# Fitting a nanobody to the helices and strand of a TsaE site

A glutamate projected from a helix near the target's N-terminus, carrying its negative charge into a site that also took in a short strand and the chain's C-terminal end. The target was TsaE from Thiomicrorhabdus, the type 1 ATPase subunit of the tRNA (adenosine(37)-N6)-threonylcarbamoyltransferase complex, and the binder was a nanobody (VHH) of 119 residues. All structures and outcomes here were predicted by a structural model and, though plausible, were not checked by experiment.

Target sequence: MFQLCTEIELLDESESIDFAGFIAGLVDEMNGFEKGMIFYLYGDLGAGKSFFSRAFVQYYIPGQKVKSPTYTIVESYNFSTNTIHHLDLYRLCDPEELEYLAVRDLLKENFVALIEWPQKGAPILPPADVEFEFVYAPQGRIVKIKSISEKGKSLVEKIMLKTQ

Starting nanobody: QVQLVESGGGLVQPGGSLRLSCAASGFTLSNFNMYWVRQAPGKGPEWLSHMFLFTGSTKYTDSVKGRFTISRDNAKNTLYLQMNSLKPDDTAVYYCVARDARSLLLLYWGQGTQVTVSS

A model of the two together, with the target as the first chain:
């Protein structure tokens, strides 16, 4: 019931990389991969969802080429005992297609899932821990951040402390 | 009251060094995007360096890369600009600028400190 909400304004791509690295670092500090963590990424085409996802992956795996999974729906990146699943549901015609992709089997063990266009997967997708909404601004982007789970609440609290 | 006060400017010979300081009060410096900006006579402002809010990583414009270093001391709530290999073209008023993460339009400027590089 109690959700934390905050907004961050990012001037350009360099600030977006800085923010994504911060989120990835917080996930690392809190052992967020353990038992999984799910991020829903909302926003229009080009608003910053894929950019955030790429920067997040590249924090953990420097130099990793990250292609948008718009066509493949899922791209997974393994490192150590952890996995990052990058999902893009833009082209999903029917949420039940996720059952055929066995998405629930992917979301086991130590993972973080970055899910773009999560509304396309309702109600099949498991719930998020944190929702990020990328909105165009006259210059740069606004990122609206909302906690959904208790694990997500812990993350958003740390964001709010850093931007005081 | 948010306040930024620059110091450490002065007259220096080409090839010399200076260290500028920016003392911040009314806010915690590490919670803001921090910049050094200079303005030479008859020119527009030049954004030299950025210390990023979240990770503290740094970025420089090409004209000063390798010669200037932005840093901070969180205990003193102070930002620095170490300027080495100074050239006459570096002559300007130097400003410290802070930007709140919650608003792209909210910029706080210091009053500036003059740096003059001359033989």
């Amino acid at each position: 019931m109690f959700q934390l909400c905050t907004e961050i304004e990012l001037l350009d791509e360099s600030e977006s990389i800085d923010f994504a690295g911060f989120i990835a670092g917080l996930v690392d500090e809190m052992n967020g991969f353990e038992k999984g963590m799910i991020f829903y990424l909302y926003g229009d085409l080009g608003a910053g969802k894929s950019f955030f996802s790429r920067a997040f992956v590249q924090y953990y795996i420097p130099g990793q080429k990250v292609k948008s999974p718009t066509y493949t729906i899922v791209e997974s990146y393994n490192f150590s005992t952890n996995t990052i699943h990058h999902l893009d549901l833009y082209r999903l015609c029917d949420p039940e297609e996720l059952e055929y992709l066995a998405v629930r089997d992917l979301l086991k063990e130590n993972f973080v899932a970055l899910i773009e266009w999560p509304q396309k997967g309702a109600p099949i997708l498991p719930p998020a821990d944190v929702e990020f909404e990328f909105v165009y601004a006259p210059q740069g982007r606004i990122v609206k951040i909302k906690s959904i789970s208790e694990k997500g609440k812990s993350l958003v609290e740390k964001i709010m402390l850093k931007t005081q | 009251q948010v306040q930024l006060v620059e110091s450490g400017g002065g007259l220096v010979q080409p090839g010399g060094s200076l260290r500028l300081s920016c003392a911040a009060s009314g806010f915690t410096l590490s919670n803001f995007n921090m910049y050094w900006v200079r303005q030479a006579p008859g020119k527009g402002p030049e954004w030299l360096s950025h210390m990023f809010l979240f990770t503290g990583s740094t970025k420089y414009t090409d004209s000063v890369k390798g010669r200037f270093t932005i840093s901070r001391d969180n205990a003193k709530n102070t930002l620095y600009l170490q300027m080495n290999s100074l050239k006459p073209d570096d002559t300007a008023v130097y400003y410290c600028v802070a930007r709140d993460a919650r608003s792209l339009l909210l910029l706080y400027w210091g009053q500036g400190t003059q740096v003059t590089v001359s033989s």

Numbering ran sequentially along each chain, without an antibody scheme. The glutamate, target Glu15, formed a salt bridge with binder Arg99. Of the nanobody's three binding loops, CDR1 met target Lys162 and Gln164, CDR2 lay across the helix from target Ser14 to Phe22, and CDR3 hydrogen-bonded to the strand at target Glu9. In each step a script made one mutation in the parent, meaning the best nanobody so far.

## Beside the target's glutamates

Step 1, Asn33Asp in CDR1, gave a large predicted loss. The asparagine had only grazed target Glu15, and with aspartate there the model could not place the nanobody reliably. The two side chains are nearly the same size, so the likely cause was the new negative charge next to the glutamate.

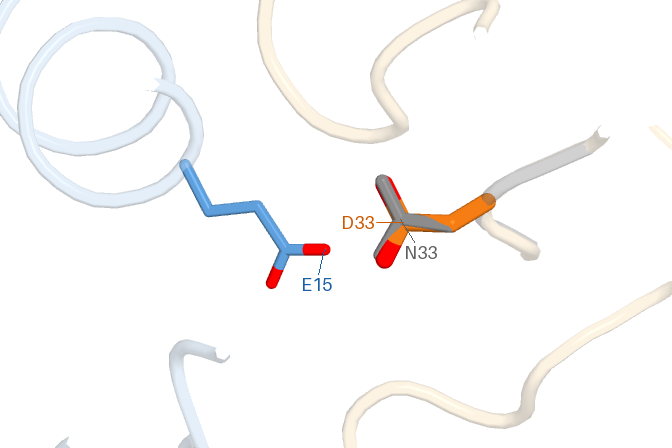
Asn33Asp laid onto the parent's pose near target Glu15, with the old side chain gray, the new one orange and target residues blue. Dashes in these pictures mark polar contacts in a single prediction; the text goes by what most predictions agree on, which may be fewer bonds.

In step 2, Ser103Asn in CDR3 made the nanobody much less likely to bind, by the model. The serine had made only marginal contact with target Glu9, and the variant had no dependable docked structure. So slight a contact did not explain the loss, although a larger side chain may have disturbed the loop's shape.

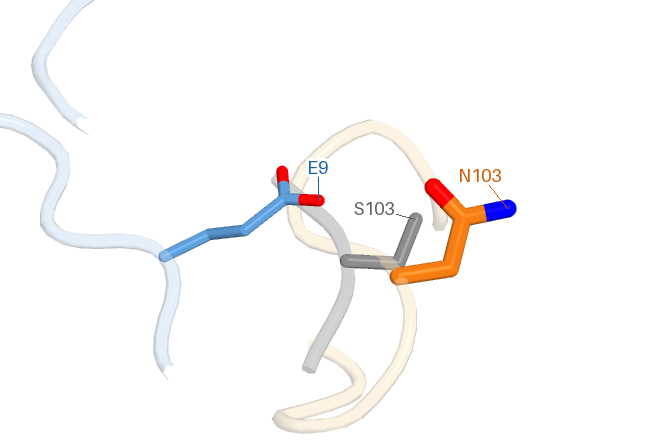
Ser103Asn superimposed on the parent's pose, with target Glu9.

## The hydrophobic patch and the strand

Phe54Ile, in CDR2, was step 3 and was expected to hurt badly. The phenylalanine had nestled among target Ile8, Asp18, Phe19, Phe22, Lys162 and Thr163, while its backbone hydrogen-bonded to Asp18. With isoleucine, no convincing complex emerged. Isoleucine is hydrophobic too, but it is shorter and branched, and probably could not span this patch as the flat ring had.

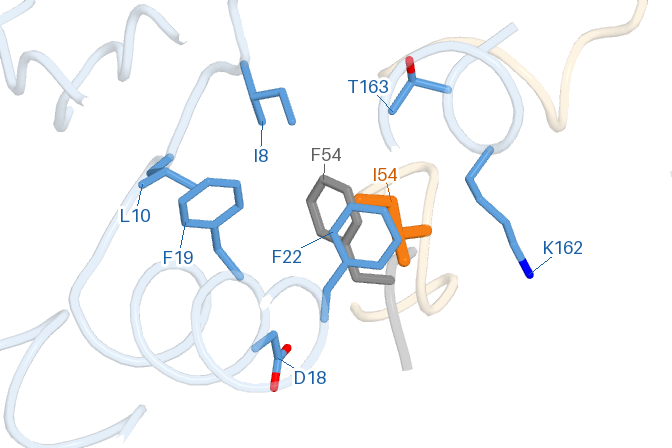
Phe54Ile among target Ile8, Leu10, Asp18, Phe19, Phe22, Lys162 and Thr163.

Step 4 introduced Ala101Trp in CDR3, for a predicted loss. The alanine had rested against target Thr163 and shared a backbone-to-backbone hydrogen bond with target Glu9. Tryptophan kept these, reached target Glu7 and Ile8, and hydrogen-bonded to the backbone of Thr163. Meanwhile, binder Asn31 lost its packing against target Lys162. The bulky ring may have won its local contacts at the expense of the fit elsewhere.

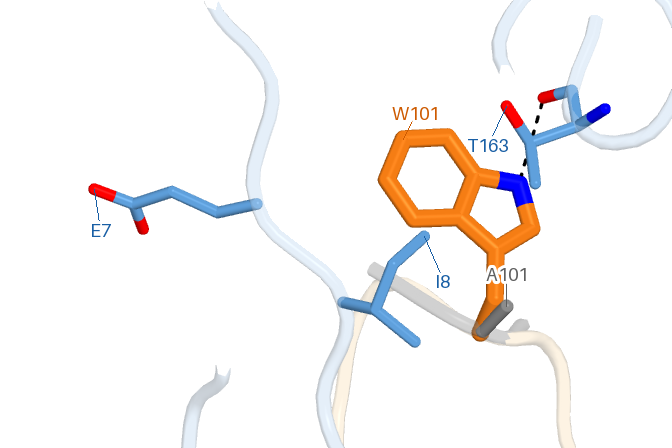
Ala101Trp with target Glu7, Ile8 and Thr163.

At the same position, Ala101Thr in step 5 brought a large predicted loss. Where alanine had fitted against target Glu9 and Thr163, threonine left the nanobody's placement uncertain. Size alone could not account for this, since tryptophan had cost less. Threonine branches right next to the backbone, which may have strained the loop where it paired with the target strand.

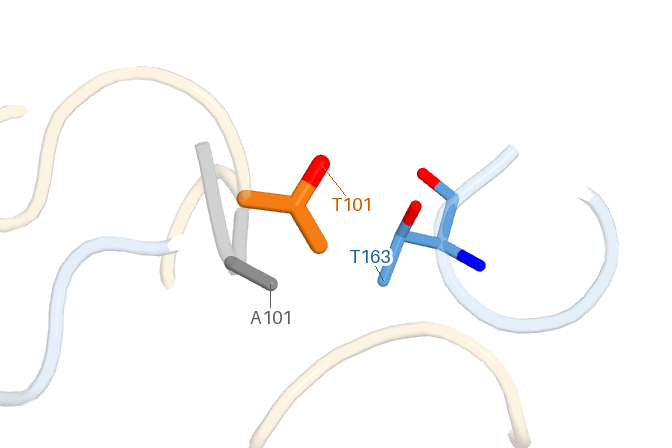
Ala101Thr overlaid on the parent's pose beside target Thr163.

## Charged side chains on the helices

By the model, Arg99Gln in CDR3 left the step 6 variant far less likely to bind. Arginine had supplied the salt bridge to target Glu15, and the glutamine variant could not be docked with any certainty. Glutamine can form hydrogen bonds but is shorter and neutral, which suggested that charge, reach or both mattered here.

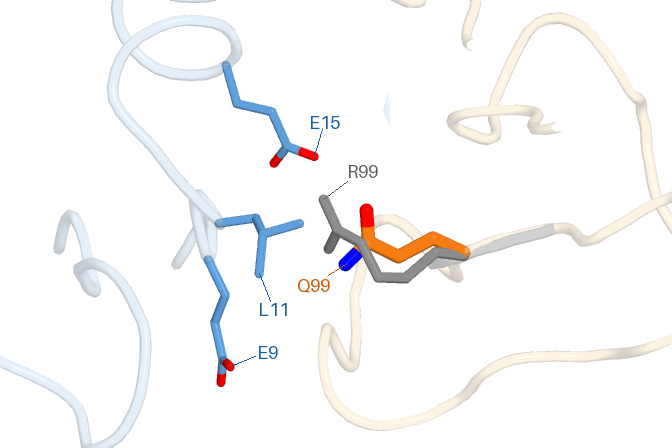
Arg99Gln on the parent's pose, with target Glu9, Leu11 and Glu15.

Step 7, Leu53Thr in CDR2, was expected to hurt considerably. Leucine had lain against target Lys162, whereas threonine only brushed that residue and target Asp18. Packing against target Thr163 also passed from binder Ala101 to binder Arg102. The stem of a lysine is a hydrocarbon surface, and the short, polar threonine probably covered it poorly.

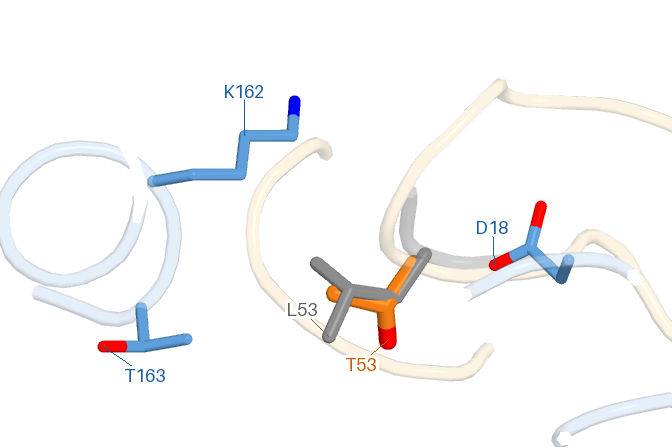
Leu53Thr with target Asp18, Lys162 and Thr163.

## The loops beside the strand

Step 8, Leu104Ile in CDR3, gave a predicted gain. Leucine had packed against target Glu9 and Leu11, with a hydrogen bond from its backbone to Glu9. Isoleucine preserved all of this and also touched target Gln139. As the two residues are isomers, the benefit plausibly came from shape, with the shifted branch fitting this edge of the site more closely. This variant replaced the starting design as the parent.

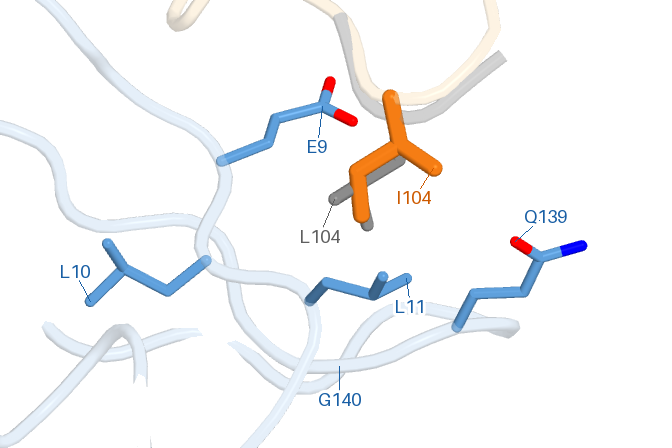
Leu104Ile with target Glu9, Leu10, Leu11, Gln139 and Gly140.

## The helix face and the C-terminal end

A large predicted loss followed Phe52Asp, the CDR2 mutation of step 9. The ring had covered target Ser14, Glu15 and Asp18, and with aspartate the model found no trustworthy arrangement of the two proteins. The mutation removed a nonpolar surface and set a carboxylate opposite acidic side chains, and either change could have been responsible.

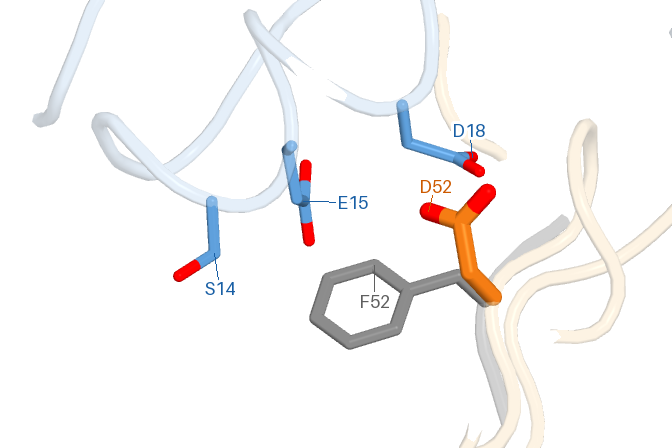
Phe52Asp laid onto the parent's pose, facing target Ser14, Glu15 and Asp18.

In step 10, Leu53Tyr made binding much less likely in the model. Leucine's contact with target Lys162 gave way to a complex too uncertain to interpret. With both the smaller threonine and the larger tyrosine disfavored, the position seemed to need a nonpolar side chain of about leucine's size.

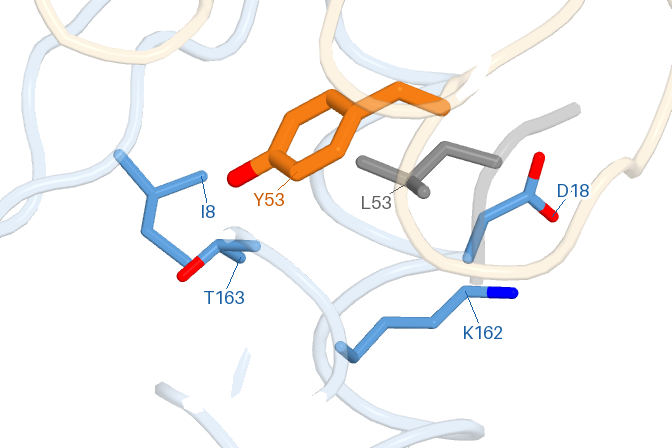
Leu53Tyr with target Ile8, Asp18, Lys162 and Thr163.

Arg102Asp, made in CDR3 at step 11, was expected to hurt severely. The arginine had donated a hydrogen bond to the backbone of target Thr163, and the variant settled into no reliable position. Beyond removing that donor, the mutation reversed a charge in the neighborhood of target Glu7, so repulsion may have contributed.

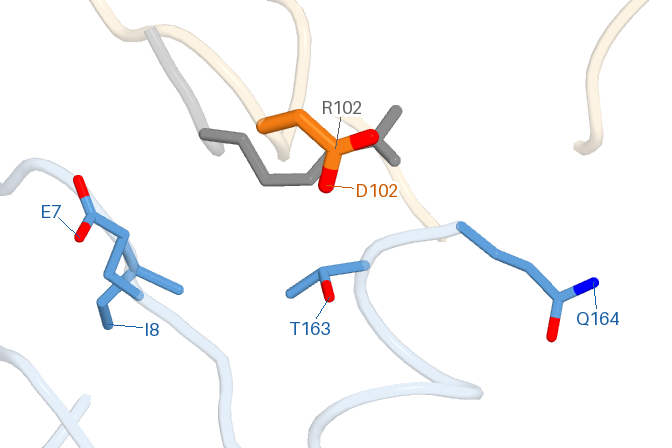
Arg102Asp superimposed on the parent's pose, with target Glu7, Ile8, Thr163 and Gln164.

Step 12 was Gly56Lys in CDR2, a steep predicted loss. Glycine had scarcely met target Asp18. The new lysine ended up near the like charge of target Lys162, and binder Arg102 lost its hydrogen bond to target Thr163. Repulsion was a reasonable explanation, though glycine also permits backbone angles that this loop may have needed.

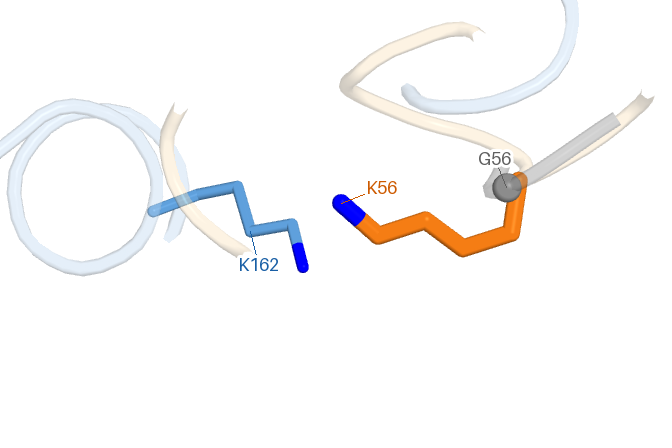
Gly56Lys with target Lys162.

With Phe54Arg in step 13, the nanobody became far less likely to bind, by the model. The ring's broad contact with the patch around target Phe19 and Phe22 was given up, and no credible binding mode replaced it. A charged group is costly to bury in such surroundings. Together with the isoleucine result, this pointed to a need for both hydrophobicity and a ring's shape.

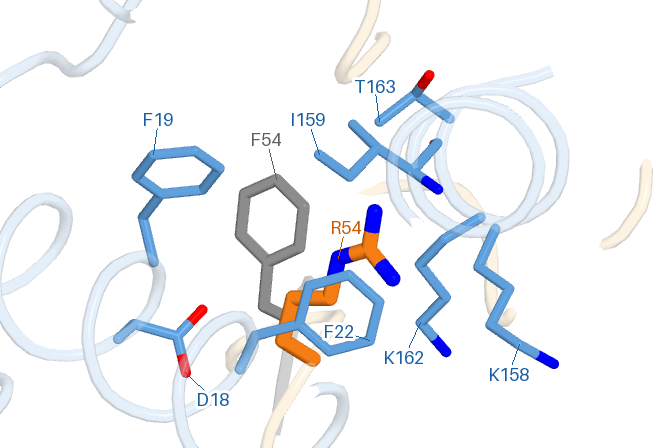
Phe54Arg on the parent's pose among target Asp18, Phe19, Phe22, Lys158, Ile159, Lys162 and Thr163.

Step 14, Leu53Glu, produced a large predicted loss. Glutamate could in principle have paired with target Lys162, against which leucine had leaned, but the model gave no well-defined complex. The nearby target Asp18 may have repelled it. Like threonine and tyrosine, it also brought a polar group to a spot that apparently favored plain hydrocarbon.

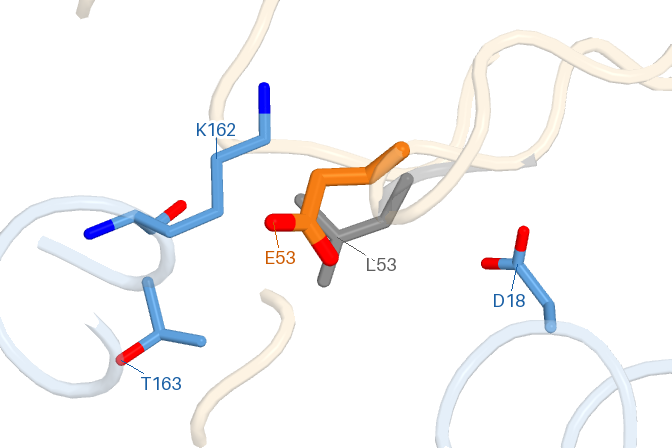
Leu53Glu overlaid on the parent's pose, with target Asp18, Lys162 and Thr163.

## Around target Glu15

Asn33His, the CDR1 mutation of step 15, was expected to help. Histidine packed against target Glu15, which asparagine had hardly reached. Its ring offers more surface without aspartate's negative charge, which could explain both results at this position. Binder Arg102 lost its hydrogen bond to the backbone of target Thr163, so that bond appeared dispensable and was unlikely to explain steps 11 and 12 alone. The variant became the parent, carrying Ile104 with it.

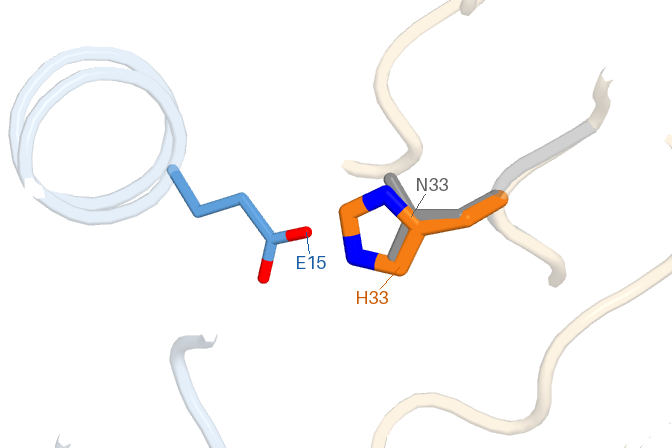
Asn33His with target Glu15.

In step 16, Phe52Leu in CDR2 left predicted binding about unchanged. Leucine covered target Ser14, Glu15 and Asp18, as phenylalanine had. Binder Lys59 gained a salt bridge with target Asp12, and binder Arg99 gained packing against target Leu11 and a hydrogen bond to the backbone of target Glu9. Binder Thr55, however, no longer rested on target Phe22. Set beside the aspartate result, this suggested that position 52 needed nonpolar bulk but not necessarily a ring. The parent was kept, with Phe52.

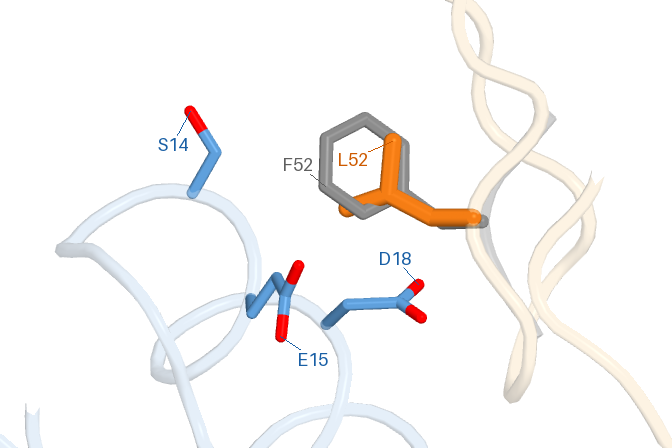
Phe52Leu with target Ser14, Glu15 and Asp18.

## The whole interface

The best design overall carried Asn33His and Leu104Ile. By the model it was far more likely to bind than the starting nanobody, and its interface was predicted with confidence.

Final nanobody: QVQLVESGGGLVQPGGSLRLSCAASGFTLSNFHMYWVRQAPGKGPEWLSHMFLFTGSTKYTDSVKGRFTISRDNAKNTLYLQMNSLKPDDTAVYYCVARDARSILLLYWGQGTQVTVSS

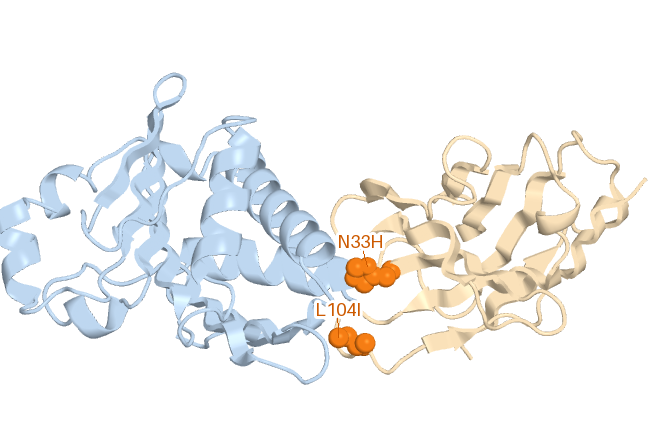
The final complex, with the target pale blue, the binder pale orange and the side chains of binder His33 and Ile104 as orange spheres.

The predictions favored a binder anchored by an aromatic ring at position 54, set into the patch around target Ile8, Phe19 and Phe22, with binder Thr55 hydrogen-bonding to target Asp18 alongside. They preferred leucine at binder position 53, against target Lys162, and accepted phenylalanine or leucine at position 52, over the helix. Target Glu15 was best served by a salt bridge from binder Arg99 and packing from binder His33. Along the strand, the model favored backbone hydrogen bonds to target Glu9, with the small Ala101 and Ser103 and the branched, hydrophobic Ile104 on the binder's side.

The predictions argued against acidic residues at binder positions 33, 52, 53 and 102, all near acidic parts of the target, and against lysine in place of binder Gly56, close to target Lys162. They also disfavored trading the ring at binder position 54 for isoleucine or arginine, removing the charge at 99, making 53 more polar, or enlarging 101 or 103. Both predicted gains came from modest changes that extended packing while leaving the central contacts in place.